Point mutations in a minibinder designed against an actinomycete hemerythrin domain-containing protein

Target sequence: MCHYCGCRDMPLIKEFIAEHEAVYNLSGDIRRALESGDIDTARRDLVEIQRQLTEHWAGEEQGLFAVMRDDPDCTDYIDALEAEHREMTTDLSTADLTTPEGRQQVLASLATLWPHIEKEEDGLFPMSLTTLSGEQWTAAIDAWERVHRRPVRR

Starting binder sequence: NEELERELREFKKILLAAMPEPRNPEIDKLLREAIREQSEIVSYINIKMMEEDPDDVFEDPETQRKFEQLKENLKYLQSLLKRR

Here is the predicted structure of the unmutated complex.
């Protein structure tokens, strides 16, 4: 995934893109496990993707999304992205993989992941380049570092 | 640089107009590709401005070429949006 987002060299944004790549690859592993009937692998990977998404979304929502909400042009877009975070959280955490309905619930939820990532990488992240001040970048980076407990790459 | 600020404001308008749900799959694919290219150029310039004196950044021939490409790509983006 070396050219999905033109922002990929920006500090902070490069961390989000790496996180997107990891969760997208894991979502593919879950799909393949479910399609092959390997419920044990799907269950373990479902636990792991929820852990990764929780951390990733916290880093987005407490930082970049929070500072960008000050721009009234961005508020509705960010609200929609956060609603998708909550929808996926609910769908992934309540699915019963022992039932066909629960497996379909996971598959349907994970199918929304790539369009969601595209809205961020092709919409919100480019928007940040046009609107954020240096102070806002610093605040967004600080929030990400508090959530992840490590520095952003430069 | 007043010209860069103007180009960024116009790019923001494109992004806002492109955010609604897709309407034409072929045009929307071209829009996404062009937005990625424009974002790459803006990122390059922003990073250079963080590393160097902003007054010196635009004396660099590669930055001048990127800025000309940024202006051309904006016109292309505007044309795609009209076709959407």
């Amino acid at each position: 995934m070396c050219h999905y987002c033109g922002c990929r060299d920006m500090p902070l944004i490069k961390e989000f893109i790496a996180e997107h790549e990891a969760v997208y690859n894991l979502s593919g592993d879950i799909r393949r496990a479910l399609e092959s009937g390997d419920i044990d692998t799907a269950r373990r990977d479902l636990v792991e993707i929820q852990r990764q998404l929780t951390e990733h979304w916290a880093g987005e929502e407490q930082g970049l999304f929070a500072v960008m909400r000050d721009d009234p042009d961005c508020t509705d877009y960010i609200d929609a992205l956060e609603a998708e975070h909550r929808e996926m959280t609910t769908d992934l955490s309540t699915a019963d993989l022992t039932t066909p309905e629960g497996r379909q619930q996971v598959l349907a939820s994970l199918a929304t992941l790539w369009p969601h990532i595209e809205k961020e990488e092709d919409g919100l992240f480019p928007m940040s380049l046009t609107t954020l001040s240096g102070e806002q970048w610093t605040a967004a980076i600080d929030a990400w570092e508090r959530v992840h407990r490590r520095p952003v790459r430069r | 640089n007043e010209e860069l600020e103007r180009e960024l404001r116009e790019f923001k308008k494109i992004l806002l107009a492109a955010m609604p749900e897709p309407r034409n799959p072929e045009i929307d694919k071209l829009l996404r590709e062009a937005i990625r290219e424009q974002s790459e150029i803006v990122s390059y310039i922003n990073i250079k401005m963080m590393e160097e004196d902003p007054d010196d950044v635009f004396e660099d021939p590669e930055t001048q070429r990127k800025f000309e490409q940024l202006k051309e790509n904006l016109k292309y983006l505007q044309s795609l949006l009209k076709r959407r």

The site on the hemerythrin domain-containing protein combined a helical surface with a stretch near the N-terminus. In the starting model, the first helix of the 84-residue binder lay against target Pro126, Met127 and Thr130 and reached Asp71, Asp73 and Tyr77. The second helix ran from target Asp122, Pro126 and Leu129 to Tyr4 and the loop spanning Gly6 to Met10. All structures and binding effects described here were computed, and none was measured.

Each variant carried one mutation and was compared with the template, meaning the best design up to that point. Mutations always refer to the binder.

The first variant, R32I, replaced an arginine in the second helix that only grazed target Asp122. The mutation was predicted to strengthen binding. Ile32 made equally marginal contact with Asp122, while farther along the helix binder Met50 came to rest on target Pro11. The arginine had formed no salt bridge, so little was given up, and a compact hydrophobic side chain may have helped the helix settle, although the local contacts did not explain the gain. This variant became the template.

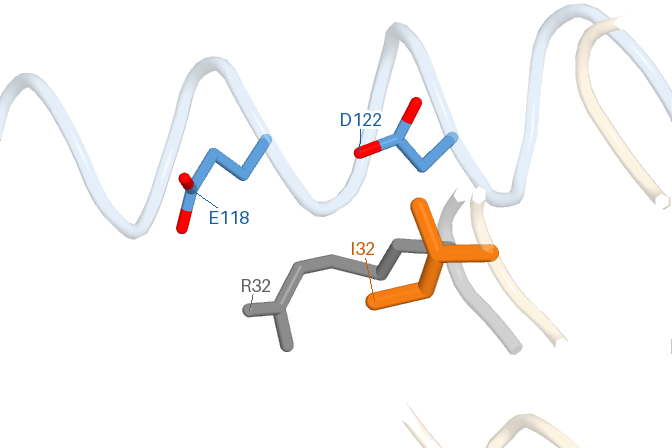
R32I beside target Glu118 and Asp122, with the old side chain in gray, the new one in orange and target residues in blue, as in all close-ups. Only one of the repeated predictions is pictured each time, with dashes for its possible hydrogen bonds; some don't hold up in repeat predictions, and the text doesn't count them.

R36D altered an arginine one turn along, which lay against target Tyr4 and formed a salt bridge with target Asp122. The result was a large predicted loss. Asp36 made neither interaction and placed its negative charge close to that of Asp122, and binder Met50 left target Pro11. Exchanging attraction for repulsion was a likely cause, together with the loss of a side chain long enough to cover Tyr4. Arg36 was retained.

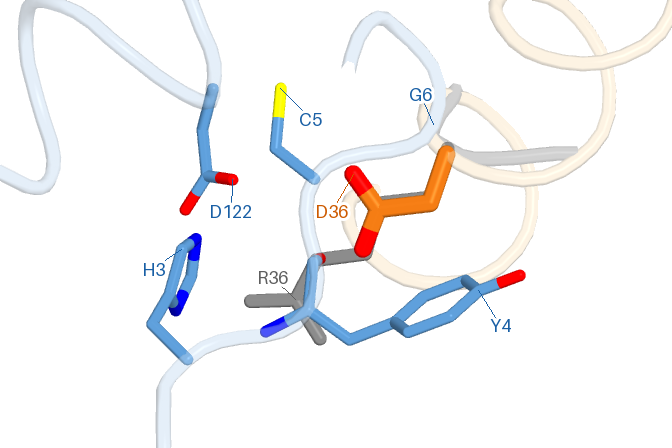
R36D with target His3, Tyr4, Cys5, Gly6 and Asp122.

In the first helix, Leu8 made only glancing contact with target Leu129 and Thr130. Its enlargement in L8F was expected to reduce affinity, and the mutation was not kept. Phe8 did pack against Thr130, and binder Phe11 and Ser39 reached target Pro126, but binder Lys12 lost Thr130, Ile35 lost Pro126 and Ser43 lost Met10. The ring seemed to disturb the seating of both helices, at a cost that the new contacts did not repay.

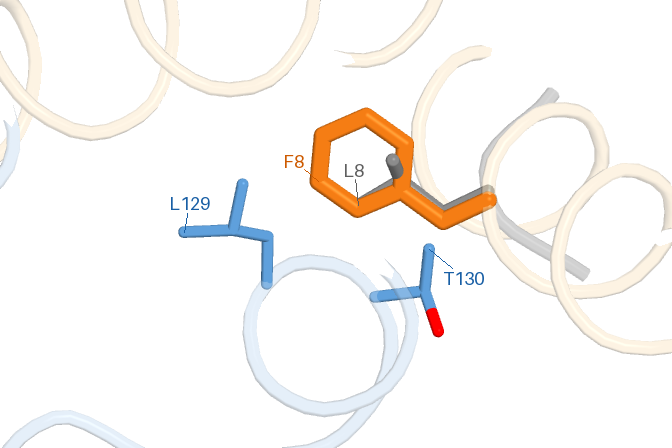
L8F with target Leu129 and Thr130.

R36I returned to the arginine that contacted target Tyr4 and Asp122, this time with an uncharged replacement. It was predicted to be severely damaging. Ile36 still touched Tyr4, and binder Glu40 gained both packing and a hydrogen bond with that tyrosine, but the salt bridge was gone. Because the penalty was large even without charge repulsion, the two substitutions together pointed to the pairing with Asp122 as the main contribution of Arg36. The template was unchanged.

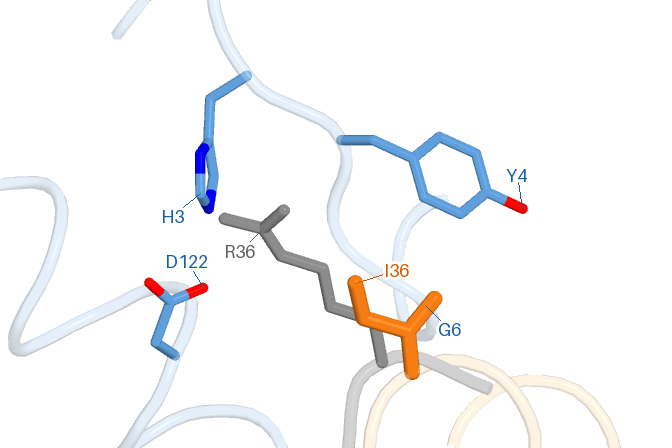
R36I with target His3, Tyr4, Gly6 and Asp122.

Met50, toward the far end of the second helix, rested on target Pro11 in the template. M50V was predicted to weaken binding. Valine had no persistent contact with the target, probably because it was too short to reach the proline ring, and its branching close to the backbone also suits a helix less well. Methionine stayed in place.

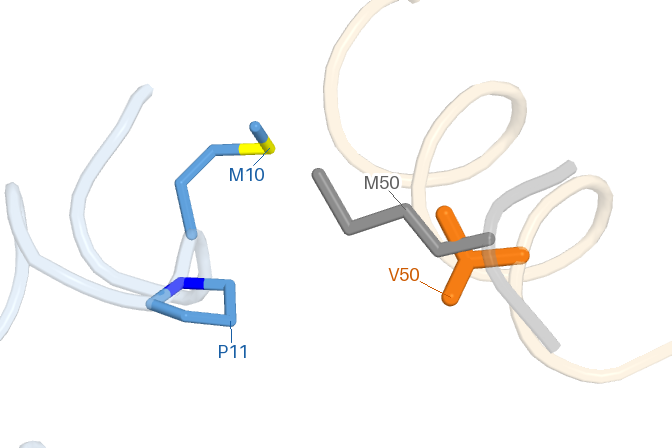
M50V with target Met10 and Pro11.

M19Y put an aromatic ring at the end of the first helix, where methionine touched target Tyr77, Gly123 and Met127. The mutation was predicted to be tolerated, with no clear benefit, and was not carried forward. Tyr19 kept only the contact with Tyr77. Elsewhere, binder Leu8 gained target Thr130 and binder Lys12 lost target Met127. Packing between the two tyrosines may have made up for the broader reach of the flexible methionine.

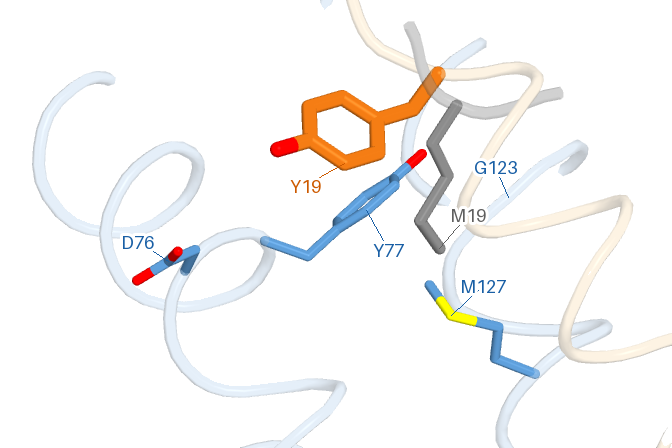
M19Y with target Asp76, Tyr77, Gly123 and Met127.

E51K reversed the charge of a second-helix glutamate that had no lasting contact with the target. Predicted affinity was essentially unchanged. Lys51 did not engage the target either, which suggested that charge mattered little here despite the nearby target Arg154. The template kept Glu51.

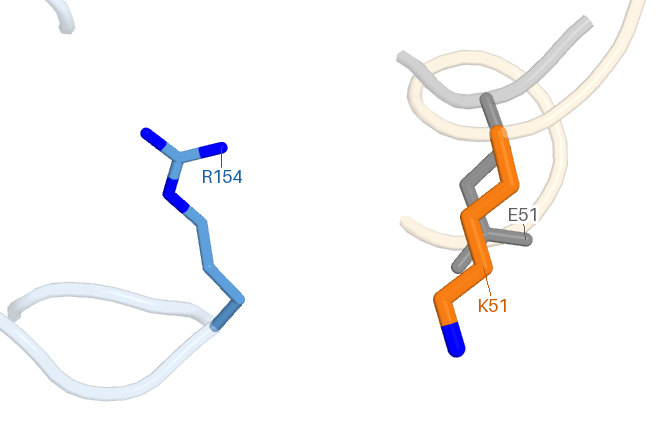
E51K with target Arg154.

Asn46, also in the second helix, lay against target Met10. The N46L variant was expected to enhance affinity. Leu46 preserved that contact and added one with target Leu129, linking the N-terminal loop to the helical part of the site. Leucine is close to asparagine in size but has no amide to strip of water, so it was probably a better match for these two nonpolar neighbors. The variant, now carrying R32I/N46L, became the template.

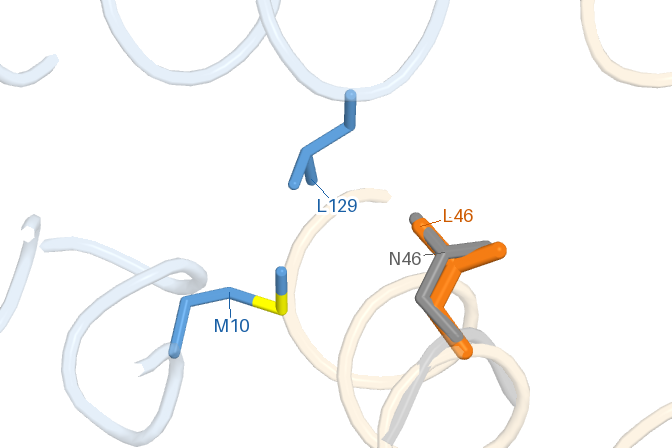
N46L with target Met10 and Leu129.

K29A shortened a lysine early in the second helix that made no consistent target contact. It was predicted to be harmless but offered no advantage. Ala29 likewise stayed clear of the target, and any benefit from the preference of alanine for helices was apparently too small to matter. The mutation was not adopted.

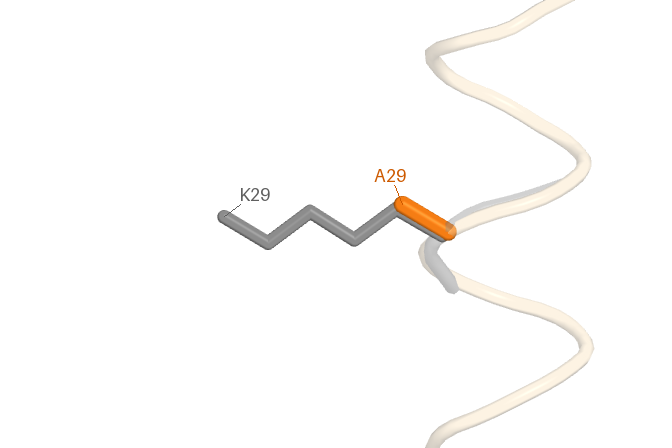
K29A, with no target residue near enough to be drawn.

E37F placed a large hydrophobic side chain on the same helix, replacing a glutamate that did not engage the target. The prediction showed neither gain nor loss, and Glu37 was kept. Phe37 found no partner on the target, and binder Met19 lost its contact with target Met127 without evident cost. Added hydrophobic surface seemed to be of no use where there was nothing to bury it against.

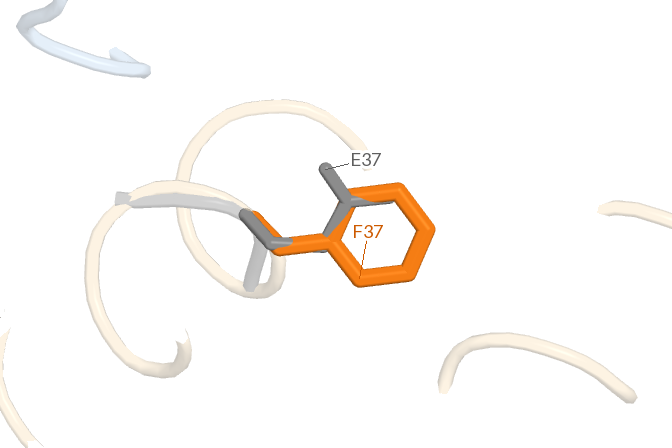
E37F, with no target residue within drawing range.

I32L exchanged the isoleucine introduced earlier, which just brushed target Asp122, for its isomer. The effect on predicted binding was neutral. Leu32 packed more fully against Asp122, but a nonpolar contact with a charged residue would be expected to add little. The position evidently accepted either aliphatic shape, and Ile32 remained in the template.

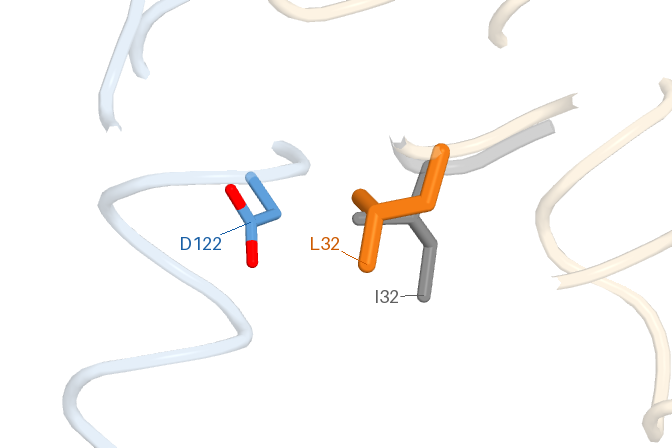
I32L with target Asp122.

Binder Glu40 lay against target Gly6, shared a backbone-to-backbone hydrogen bond with it, and formed a salt bridge with target Arg8. E40P was predicted to be very harmful and was discarded. Pro40 still touched Gly6 but made neither polar interaction. Binder Arg36 lost target Tyr4, Ser39 lost Gly6, and Met50 shifted from Pro11 to Met10. Proline has no backbone amide hydrogen and tends to kink a helix, so it probably both broke the hydrogen bond and displaced neighboring residues.

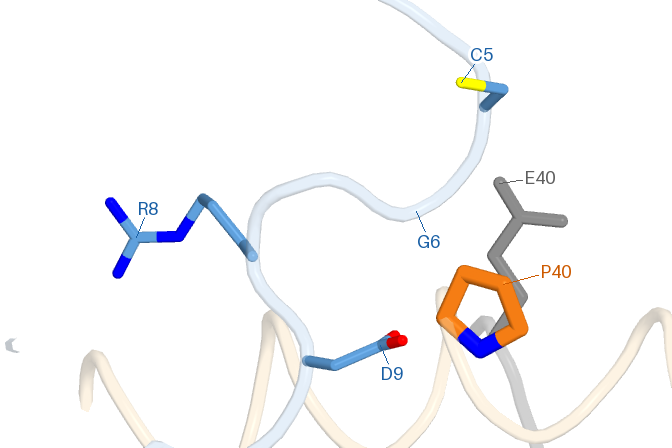
E40P with target Cys5, Gly6, Arg8 and Asp9.

E40R gave a positive charge to the same position, where glutamate engaged target Gly6 and Arg8. This mutation was predicted to be tolerated, leaving binding about where it had been. Arg40 gave up the salt bridge but maintained the packing and the backbone hydrogen bond with Gly6. The salt bridge therefore appeared dispensable, and the damage from proline was more plausibly a backbone effect. With no gain on offer, Glu40 was retained.

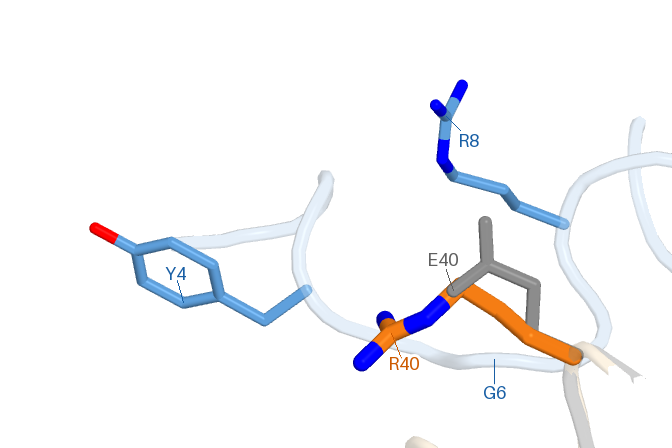
E40R with target Tyr4, Gly6 and Arg8.

The adjacent binder Ser39 was a small residue set against target Gly6. S39R produced a predicted loss, although the arginine made a salt bridge with target Asp9, hydrogen-bonded to the backbone of Glu121, and packed against Pro126 and Leu129. Binder Phe11 also gained target Pro126, and binder Ile32 and Ile35 gained Asp122. However, binder Arg36 lost target Tyr4, and Glu40 lost both its backbone hydrogen bond to Gly6 and its salt bridge to Arg8. The bulky side chain seemed to pry the helix away from the N-terminal loop, so Ser39 was kept.

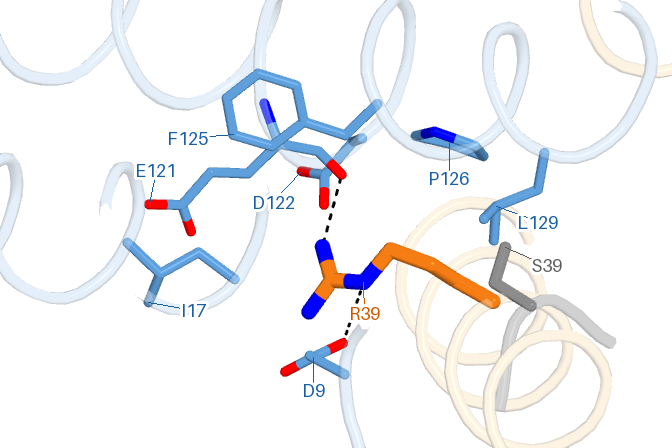
S39R with target Asp9, Ile17, Glu121, Asp122, Phe125, Pro126 and Leu129.

L15I changed the branching of a first-helix leucine that sat on target Pro126 and Met127. It was predicted to be harmless, without improving on the template, and was not carried forward. Ile15 covered the same residues, suggesting that either aliphatic side chain fitted this patch. Binder Met50 lost target Pro11 with no evident penalty, so that contact alone may not account for the earlier results with R32I and M50V.

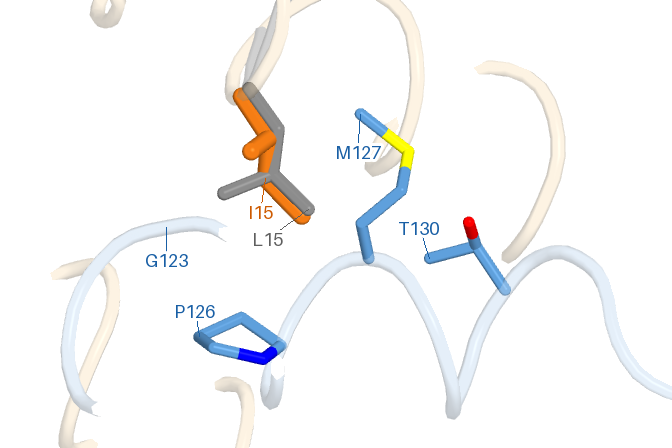
L15I with target Gly123, Pro126, Met127 and Thr130.

P20A replaced a proline in the loop just after the first helix, where it had no stable contact with the target. The mutation was predicted to be advantageous, and the variant became the template. Ala20 made no such contact either, so the interface offered no direct explanation. Alanine may have let the end of the helix, which carries Met19, adopt a more relaxed conformation.

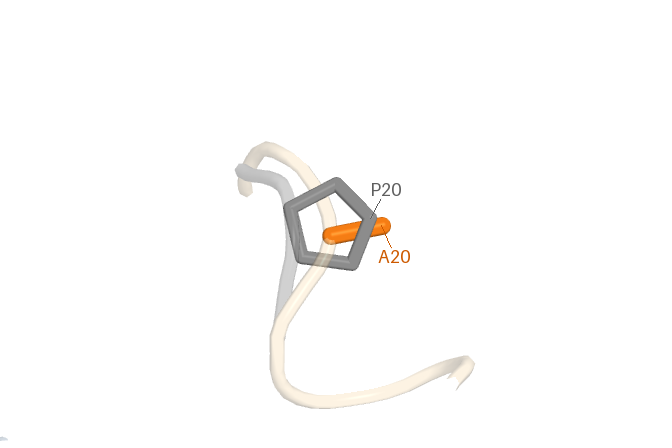
P20A, with no target residue close enough to be shown.

The best design overall was P20A/R32I/N46L. It was predicted to bind far better than the starting design, and its interface was modelled with confidence.

Final binder sequence: NEELERELREFKKILLAAMAEPRNPEIDKLLIEAIREQSEIVSYILIKMMEEDPDDVFEDPETQRKFEQLKENLKYLQSLLKRR

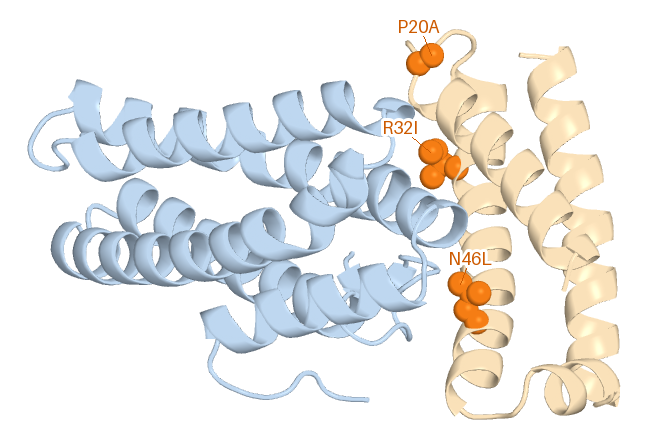
The whole final complex, with the target in pale blue, the binder in pale orange and the side chains that differ from the start as orange spheres.

Taken together, the predictions favored a binder that paired Arg36 with target Asp122 and held an unbroken second helix close to target Gly6. That close approach was best served by a small residue at position 39, such as serine, and by the backbone hydrogen bond at position 40, where either charge was accepted. In the final model, binder Ser43 also hydrogen-bonded to the Gly6 backbone. Nonpolar side chains were preferred farther along, with leucine at position 46 spanning target Met10 and Leu129, and the long methionine at position 50 facing Pro11. Binder Ile35, Val42 and Ile47 completed this face but were not varied.

On the first helix, the predictions accepted leucine or isoleucine at position 15 over target Pro126 and Met127, and methionine or tyrosine at position 19 against target Tyr77. Binder Phe11, Leu16 and Lys12, the last forming salt bridges with target Asp71 and Asp73, also contributed contacts but went untested. At the margins, an aliphatic residue at position 32 and alanine at position 20 were favored for reasons that remained uncertain, while the changes at positions 29, 37 and 51 made little difference. The predictions argued against removing the positive charge at position 36, placing proline at position 40, shortening Met50, or adding bulk at positions 8 and 39, where new contacts came at the expense of existing ones.